# Editing a nanobody against 4-carboxymuconolactone decarboxylase

The starting design is a 114-residue nanobody (VHH) with no settled position on its target, 4-carboxymuconolactone decarboxylase from Paenibacillus. Every structure and change in binding here is a model's prediction, not a measurement.

Target sequence: MSDSSKELTIAQKNFGDFAPKIVELTDDVLFGDIWKREELSPRDRSLITISSLITGGNTQQLKNHLNLAKQNGLTEEELIEVMTHLAFYAGWPKAMSALTVAKEVFSTEK

Starting design: DVQLQESGGGLVQAGGSLRLSCAASGSVTVPLIMGWWRQAPGKEREFVARINLFGLIKLADSVKGRFTISIDSAENTLALQMNRLKPEDTAVYYCFATGQDDYWGQGTQVTVSS

A model of the two together, with the target as the first chain:
Amino acid sequence: MSDSSKELTIAQKNFGDFAPKIVELTDDVLFGDIWKREELSPRDRSLITISSLITGGNTQQLKNHLNLAKQNGLTEEELIEVMTHLAFYAGWPKAMSALTVAKEVFSTEK
Amino acid sequence: DVQLQESGGGLVQAGGSLRLSCAASGSVTVPLIMGWWRQAPGKEREFVARINLFGLIKLADSVKGRFTISIDSAENTLALQMNRLKPEDTAVYYCFATGQDDYWGQGTQVTVSS
Repeated sequence: MSDSSKELTIAQKNFGDFAPKIVELTDDVLFGDIWKREELSPRDRSLITISSLITGGNTQQLKNHLNLAKQNGLTEEELIEVMTHLAFYAGWPKAMSALTVAKEVFSTEK
Repeated sequence: DVQLQESGGGLVQAGGSLRLSCAASGSVTVPLIMGWWRQAPGKEREFVARINLFGLIKLADSVKGRFTISIDSAENTLALQMNRLKPEDTAVYYCFATGQDDYWGQGTQVTVSS
């Protein structure tokens, strides 16, 4: 997806009317509780989440979590290494799909 | 030290439009949830709109169909497009972000004259 410097580029979904409960659980429990728990650092939580998304082939959600992972202290080089590693555990096609997403995300980084 | 700064408030006639923006300064991480709350004089602060990391949006019933929330990923700014404004939309509008910690802006006044 090409990114115009003049326009918003984030795909936004209004699920509040369509699936209100999952939106509430995402905001109140996943983000408001689980991601704030100290048993794992935000960096470690990003690694686990990205590994699960790559293994499941969930490329749309991977975009959001690559950006969060960078904010949580992972470098682009480290994230590419995760995908290289997972080629041997999640399979080559899923790793290549993840690298395609990463190339798009990292090239729009300013 | 993280600060949220709203802009774009002002005076507008009923039926008009305004666009609010919220920018972060300091060492700002990408928050898990960003949103807008408002407080009219003599009333409790009330929820307006929020958007989370997945891009999932929730709007208050009173603004559904009139307000749109979005993030400009290139500028890392939160926006609230307010259309068909009504006098009851008059309030101080606060930007809100949450992640490891919670952050609130100082507020921007929106006044809708009849």

Residues are numbered sequentially along each chain, not by an antibody scheme. All edits are to the binder, and each design is made from the template, meaning the best design so far.

## The binder's CDR1 and CDR2 loops

Design 1 makes the edit I51Q in CDR2, replacing a branched hydrocarbon with a polar amide. With the template's position uncertain, Ile51 has no assignable contacts. Against the target, the I51Q variant is predicted to perform worse than the template. It does not settle into place either, so no contact explains the decline, and the edit is dropped.

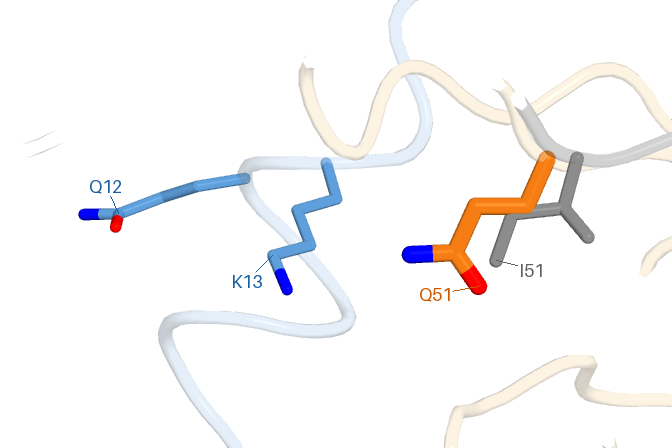
The I51Q edit beside target Gln12 and Lys13, with the old side chain in gray, the new one in orange and target residues in blue. Dashes in these pictures mark polar contacts in a single prediction; the description keeps to bonds found in a majority of the models.

Design 2 puts two charges into CDR1 with T29D and I33K. Neither Thr29 nor Ile33 has a defined partner on the target. The pair probably leaves the binder holding the target less tightly, as modelled. The placement remains uncertain and the two effects cannot be separated. Neither edit is kept.

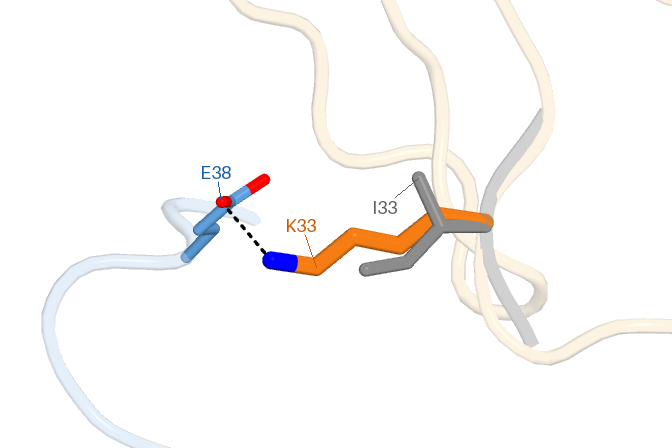
The I33K edit with target Glu38, the old binder laid onto the new pose.

Design 3 combines N52W and L53N, adding a large aromatic ring to CDR2 and making its neighbor polar. Asn52 and Leu53 have no reliable contacts at this stage. Per the model, the edits probably impair recognition of the target. No clear interface emerges to suggest why, and the template stands.

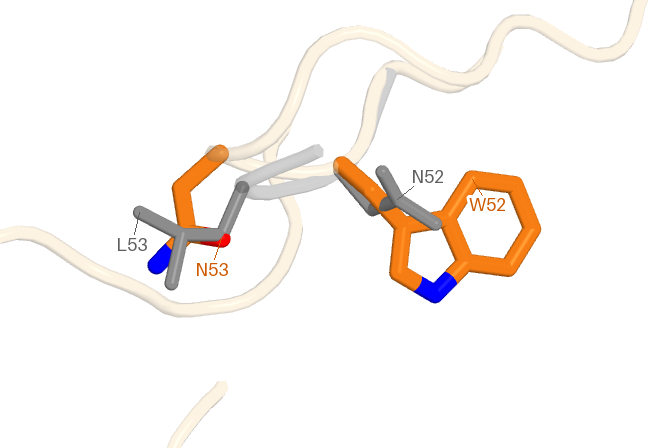
The N52W and L53N edits, with the old binder laid onto the new pose and no target residue near enough to draw.

Design 4 brings opposite charges into CDR2 with I51K and G55D, replacing an isoleucine and a glycine whose partners are undefined. The predicted outcome for binding is essentially no change. The binder still lacks a dependable position, so this says little about what either site prefers. The edits are set aside.

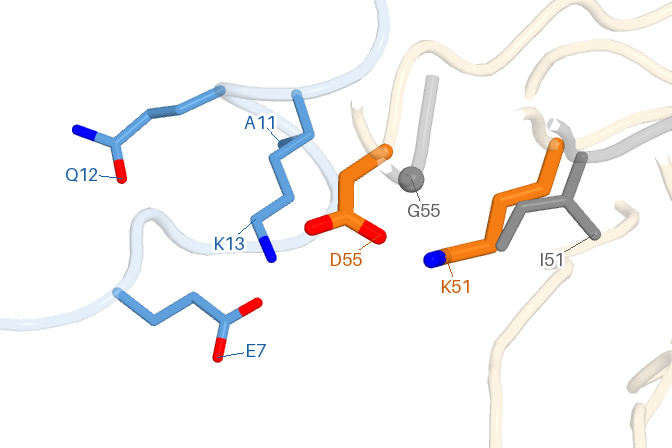
The G55D and I51K edits with target Glu7, Ala11, Gln12 and Lys13.

Design 5 pairs N52D with F54G, making Asn52 acidic and removing the side chain of Phe54. Neither old residue can be placed against the target with confidence. This variant performs worse than the template in the prediction. Glycine may loosen the loop, but there is no trustworthy interface to support that idea, and both edits are dropped.

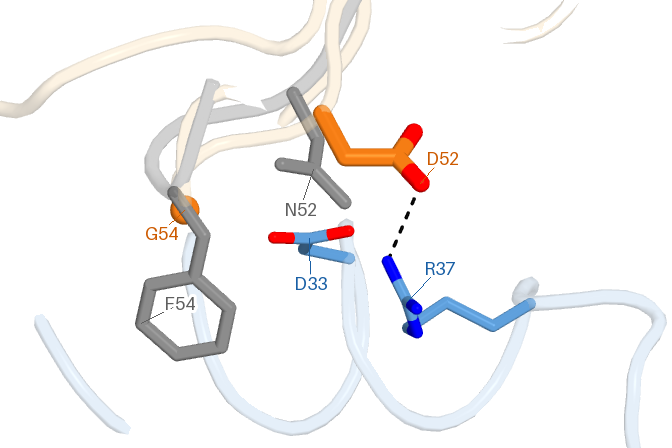
The F54G and N52D edits with target Asp33 and Arg37, the old binder laid onto the new pose.

Design 6 carries V28T and I33A in CDR1, giving one position a hydroxyl and trimming the other to a methyl. The contacts of Val28 and Ile33 are unknown. The edits are expected to leave the binder attached less tightly. Its position is again unresolved, leaving the cause open, and the starting design remains the template.

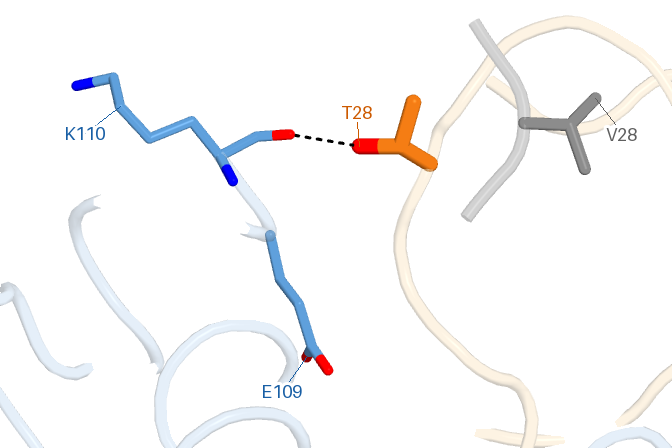
The V28T edit with target Glu109 and Lys110, the old binder laid onto the new pose.

Design 7 makes F54L alone. Phe54, which has no established contacts, gives way to a smaller side chain that is still hydrophobic. Per the model, F54L probably enhances recognition of the target. The binder now takes a defined position, with Leu54 resting against target Phe31 and Gln61. A plausible reading is that leucine fits a space where a rigid aromatic ring sits awkwardly, while supplying nonpolar surface that glycine cannot. F54L enters the template.

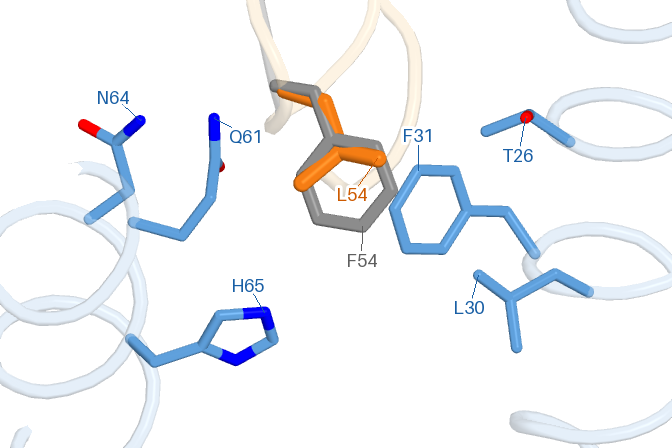
The F54L edit among target Thr26, Leu30, Phe31, Gln61, Asn64 and His65.

## The target helices around Phe31 and Leu68

Design 8 combines V30L in CDR1 with T98E in CDR3. In the template, Val30 lies against target Asn67, Leu68 and Gln71, and its backbone hydrogen-bonds to that glutamine. Thr98 only grazes target Lys36. The computed outcome for binding is a steep decline. The binder loses its defined position, and this design alone cannot say which edit is responsible. The template is unchanged.

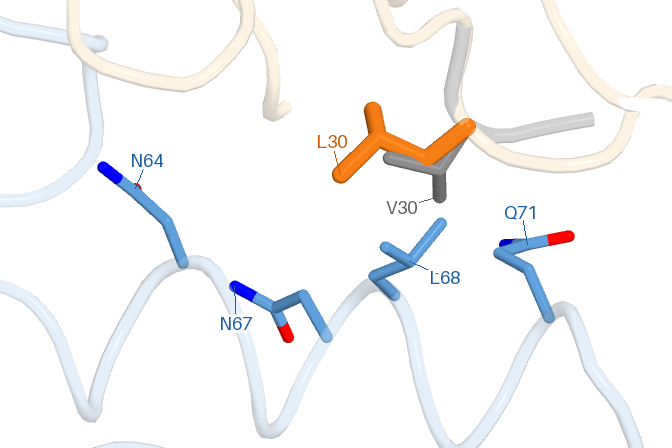
The V30L edit with target Asn64, Asn67, Leu68 and Gln71.

Design 9 makes T98E by itself, replacing the threonine that just reaches target Lys36 with a longer, acidic residue. Against the target, the T98E variant is predicted to perform on par with the template. Glu98 lies along target Lys36 and forms a salt bridge with it. Such a pair may gain little overall, since both charges are otherwise well solvated by water.

The result also points to V30L as the likely source of the decline in design 8. Leucine branches farther from the backbone than valine and may fit poorly against the target helix. T98E is not adopted here.

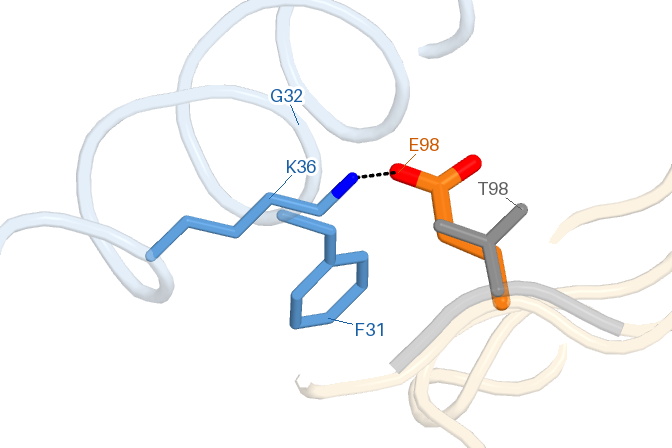
The T98E edit with target Phe31, Gly32 and Lys36.

Design 10 makes L32D in CDR1, where Leu32 sits against target Phe31, Trp35 and Leu68. In the prediction, L32D probably leaves the binder holding the target far less tightly. No dependable placement survives. All three target partners are hydrophobic, so the likely problem is the cost of taking a carboxylate out of water with nothing to balance its charge. The edit is discarded.

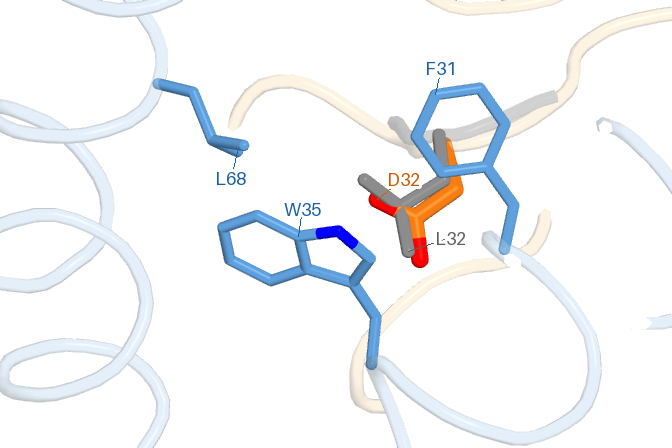
The L32D edit with target Phe31, Trp35 and Leu68, the variant laid onto the earlier design's pose.

Design 11 changes two CDR2 leucines with L54R and L59F. Leu54 contacts target Phe31 and Gln61, while Leu59 brushes target Asn14. Per the model, the pair probably impairs recognition severely. The binder's position becomes uncertain again. A long, charged arginine at the site where leucine settled the interface is the natural suspect, although Phe59 may contribute. Both leucines stay.

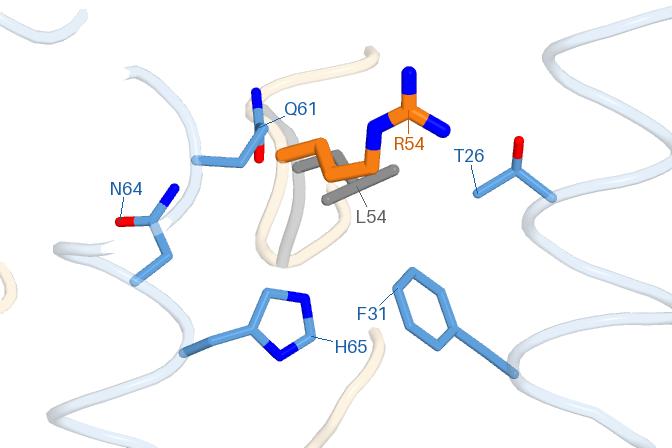
The L54R edit with target Thr26, Phe31, Gln61, Asn64 and His65, the variant laid onto the earlier design's pose.

Design 12 joins L32Y with T98E. Leu32 occupies the patch formed by target Phe31, Trp35 and Leu68, and Thr98 makes marginal contact with target Lys36. The predicted outcome for binding is an improvement.

Tyr32 meets the same hydrophobic patch. Glu98 forms its salt bridge to target Lys36 while binder Asp102 loses its own, so one acidic partner replaces another. Because T98E alone makes no clear difference, the gain probably comes from tyrosine, either by itself or together with the glutamate. Its broad, uncharged ring may cover the aromatic patch more fully than leucine does. Both edits join F54L in the template.

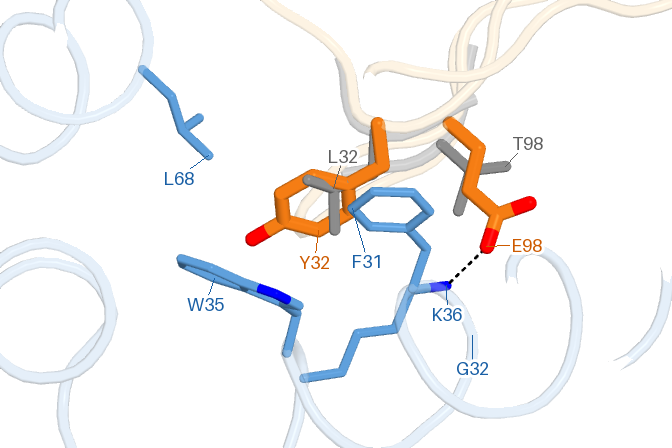
The L32Y and T98E edits with target Phe31, Gly32, Trp35, Lys36 and Leu68.

Design 13 makes V28A and P31F in CDR1. Val28 leans on target Gln71, and binder Pro31 has no consistent contact with the target. The variant is predicted to perform better than the template. Ala28 now only skims target Gln71, and the binder's new Phe31 finds no lasting partner, so the contacts do not explain the gain. Replacing proline might let the loop take a more suitable shape, but neither edit is tested alone. Both are carried forward.

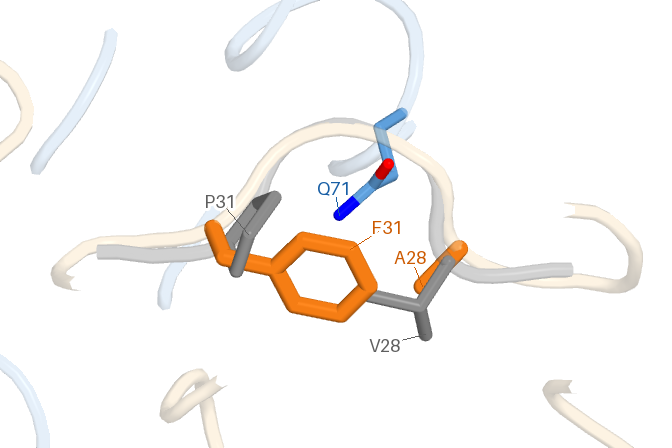
The V28A and P31F edits with target Gln71.

Design 14 makes L53S in CDR2. Leu53 nestles against target Phe31, Asn64 and His65, with a hydrogen bond from its backbone to that asparagine. As modelled, L53S probably leaves the binder gripping the target much less tightly.

Ser53 retains only the contact with target Phe31, and the changes spread. Binder Leu54 takes over the backbone bond to target Asn64 and the contact with His65. In CDR1, Thr29 loses its backbone bond to target Gln71, and Val30 trades target Asn67 and Leu68 for Asn72. Leucine's bulk at position 53 seems to hold both loops in register, which a small polar serine cannot do. The template keeps Leu53.

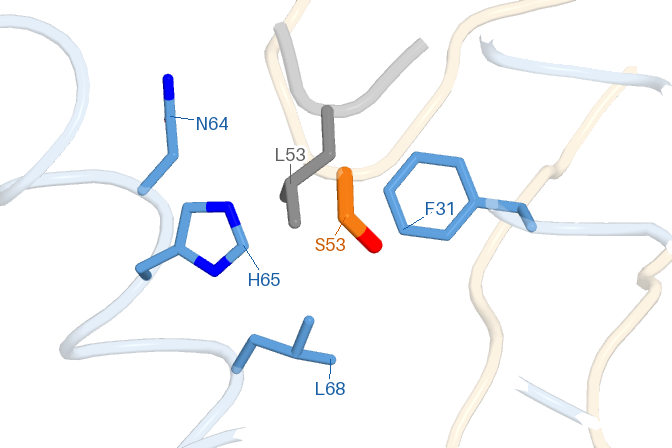
The L53S edit with target Phe31, Asn64, His65 and Leu68.

Design 15 makes Y32K, putting a flexible, positively charged side chain in place of the ring that contacts target Phe31, Trp35 and Leu68. Per the model, Y32K probably impairs recognition by a wide margin. Lys32 still reaches target Phe31 and Trp35 but misses Leu68. Binder Gln100 loses its hydrogen bond to the backbone of target Trp35, while binder Leu54 gains a backbone bond to target Gln61. Together with L32D, this suggests that the patch disfavors charge of either sign. Tyr32 stays.

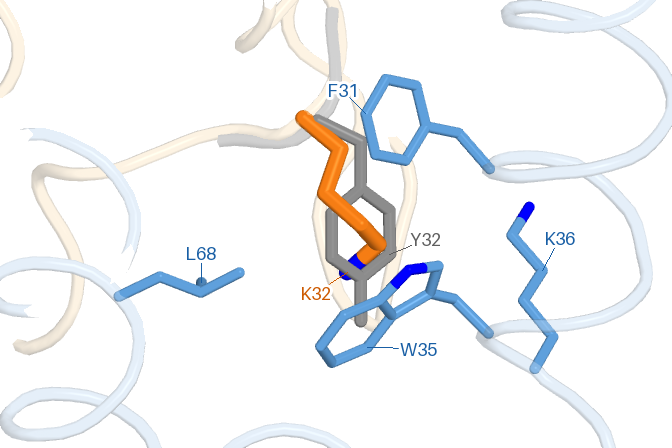
The Y32K edit with target Phe31, Trp35, Lys36 and Leu68.

## The edges near target Gln71 and Asn14

Design 16 combines V30I with L59D. Val30 touches target Asn67 and Leu68 and bonds through its backbone to target Gln71, while Leu59 lightly touches target Asn14. The computed outcome for binding is no appreciable change.

Ile30 preserves valine's contacts and adds packing against target Gln71, and Asp59 hydrogen-bonds to target Asn14. However, binder Tyr32 loses contact with target Leu68, so gains and losses may cancel. Isoleucine, like valine, branches at the beta carbon, which could explain why it appears to be tolerated where leucine does not. Neither edit is kept.

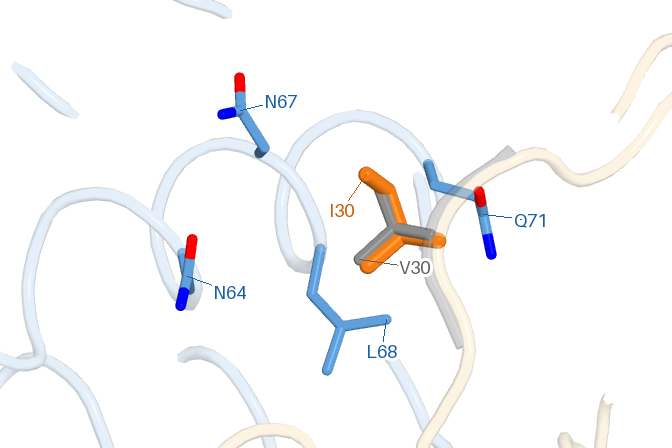
The V30I edit with target Asn64, Asn67, Leu68 and Gln71.

Design 17 makes G55S in CDR2, where Gly55 has only glancing contacts with target Ile10, Ala11 and Lys13. Against the target, the G55S variant is predicted to perform about as well as the template. Ser55 makes similarly faint contacts, with target Lys13 and Asn64. There appears to be room for a small side chain but little for it to hold, and the template retains glycine.

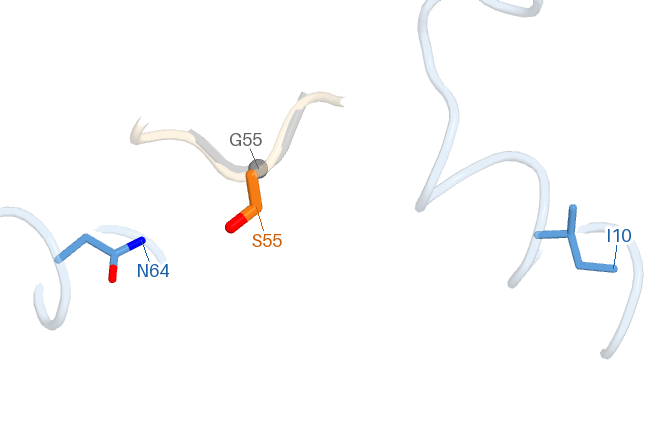
The G55S edit with target Ile10 and Asn64.

## The whole interface

The best design overall is design 13, which carries V28A, P31F, L32Y, F54L and T98E. Its predicted binding is far better than that of the starting design, and its interface is modelled with moderate confidence.

Final design: DVQLQESGGGLVQAGGSLRLSCAASGSATVFYIMGWWRQAPGKEREFVARINLLGLIKLADSVKGRFTISIDSAENTLALQMNRLKPEDTAVYYCFAEGQDDYWGQGTQVTVSS

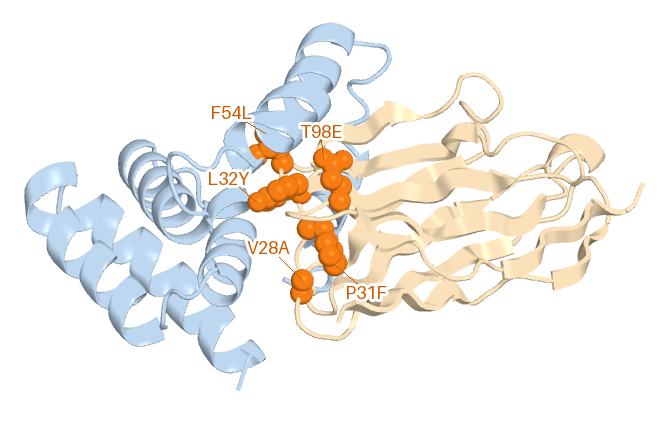
The final complex, with the target in pale blue, the binder in pale orange and the side chains that differ from the start as orange spheres.

The predictions favor a binder that surrounds target Phe31 with uncharged, largely hydrophobic side chains. Binder Tyr32, Ile33, Asn52, Leu53 and Leu54 all touch that residue. Among the residues tried, position 32 does best with an aromatic ring that also spans target Trp35 and Leu68. Positions 53 and 54 do best with leucine, the first reaching target Asn64 and His65 and the second target Thr26 and Gln61. Position 30 appears to suit a beta-branched residue against target Asn67 and Leu68, and binder Leu56 extends the nonpolar contact to target Phe15, Val23 and Thr26.

Polar contacts border this core in the model, though most are not tested individually. Binder Arg50 forms a salt bridge with target Asp27, which also takes a hydrogen bond from binder Asn52. Binder Lys64, in the framework, pairs with target Asp17, and binder Glu98 with target Lys36. The backbones of binder Thr29 and Val30 bond to target Gln71, and that of binder Ile57 to the backbone of target Lys13 and Gly16. Binder Gln100 bonds to the backbone of target Trp35 and rests on target Pro42.

The predictions argue against a charge at binder position 32 and a small polar residue at 53. Less directly, they also argue against leucine at 30 and arginine or glycine at 54. Extra polar contacts at the rim bring no clear predicted gain, so the favored route is a close fit to the hydrophobic surface around target Phe31, with the surrounding hydrogen bonds preserved.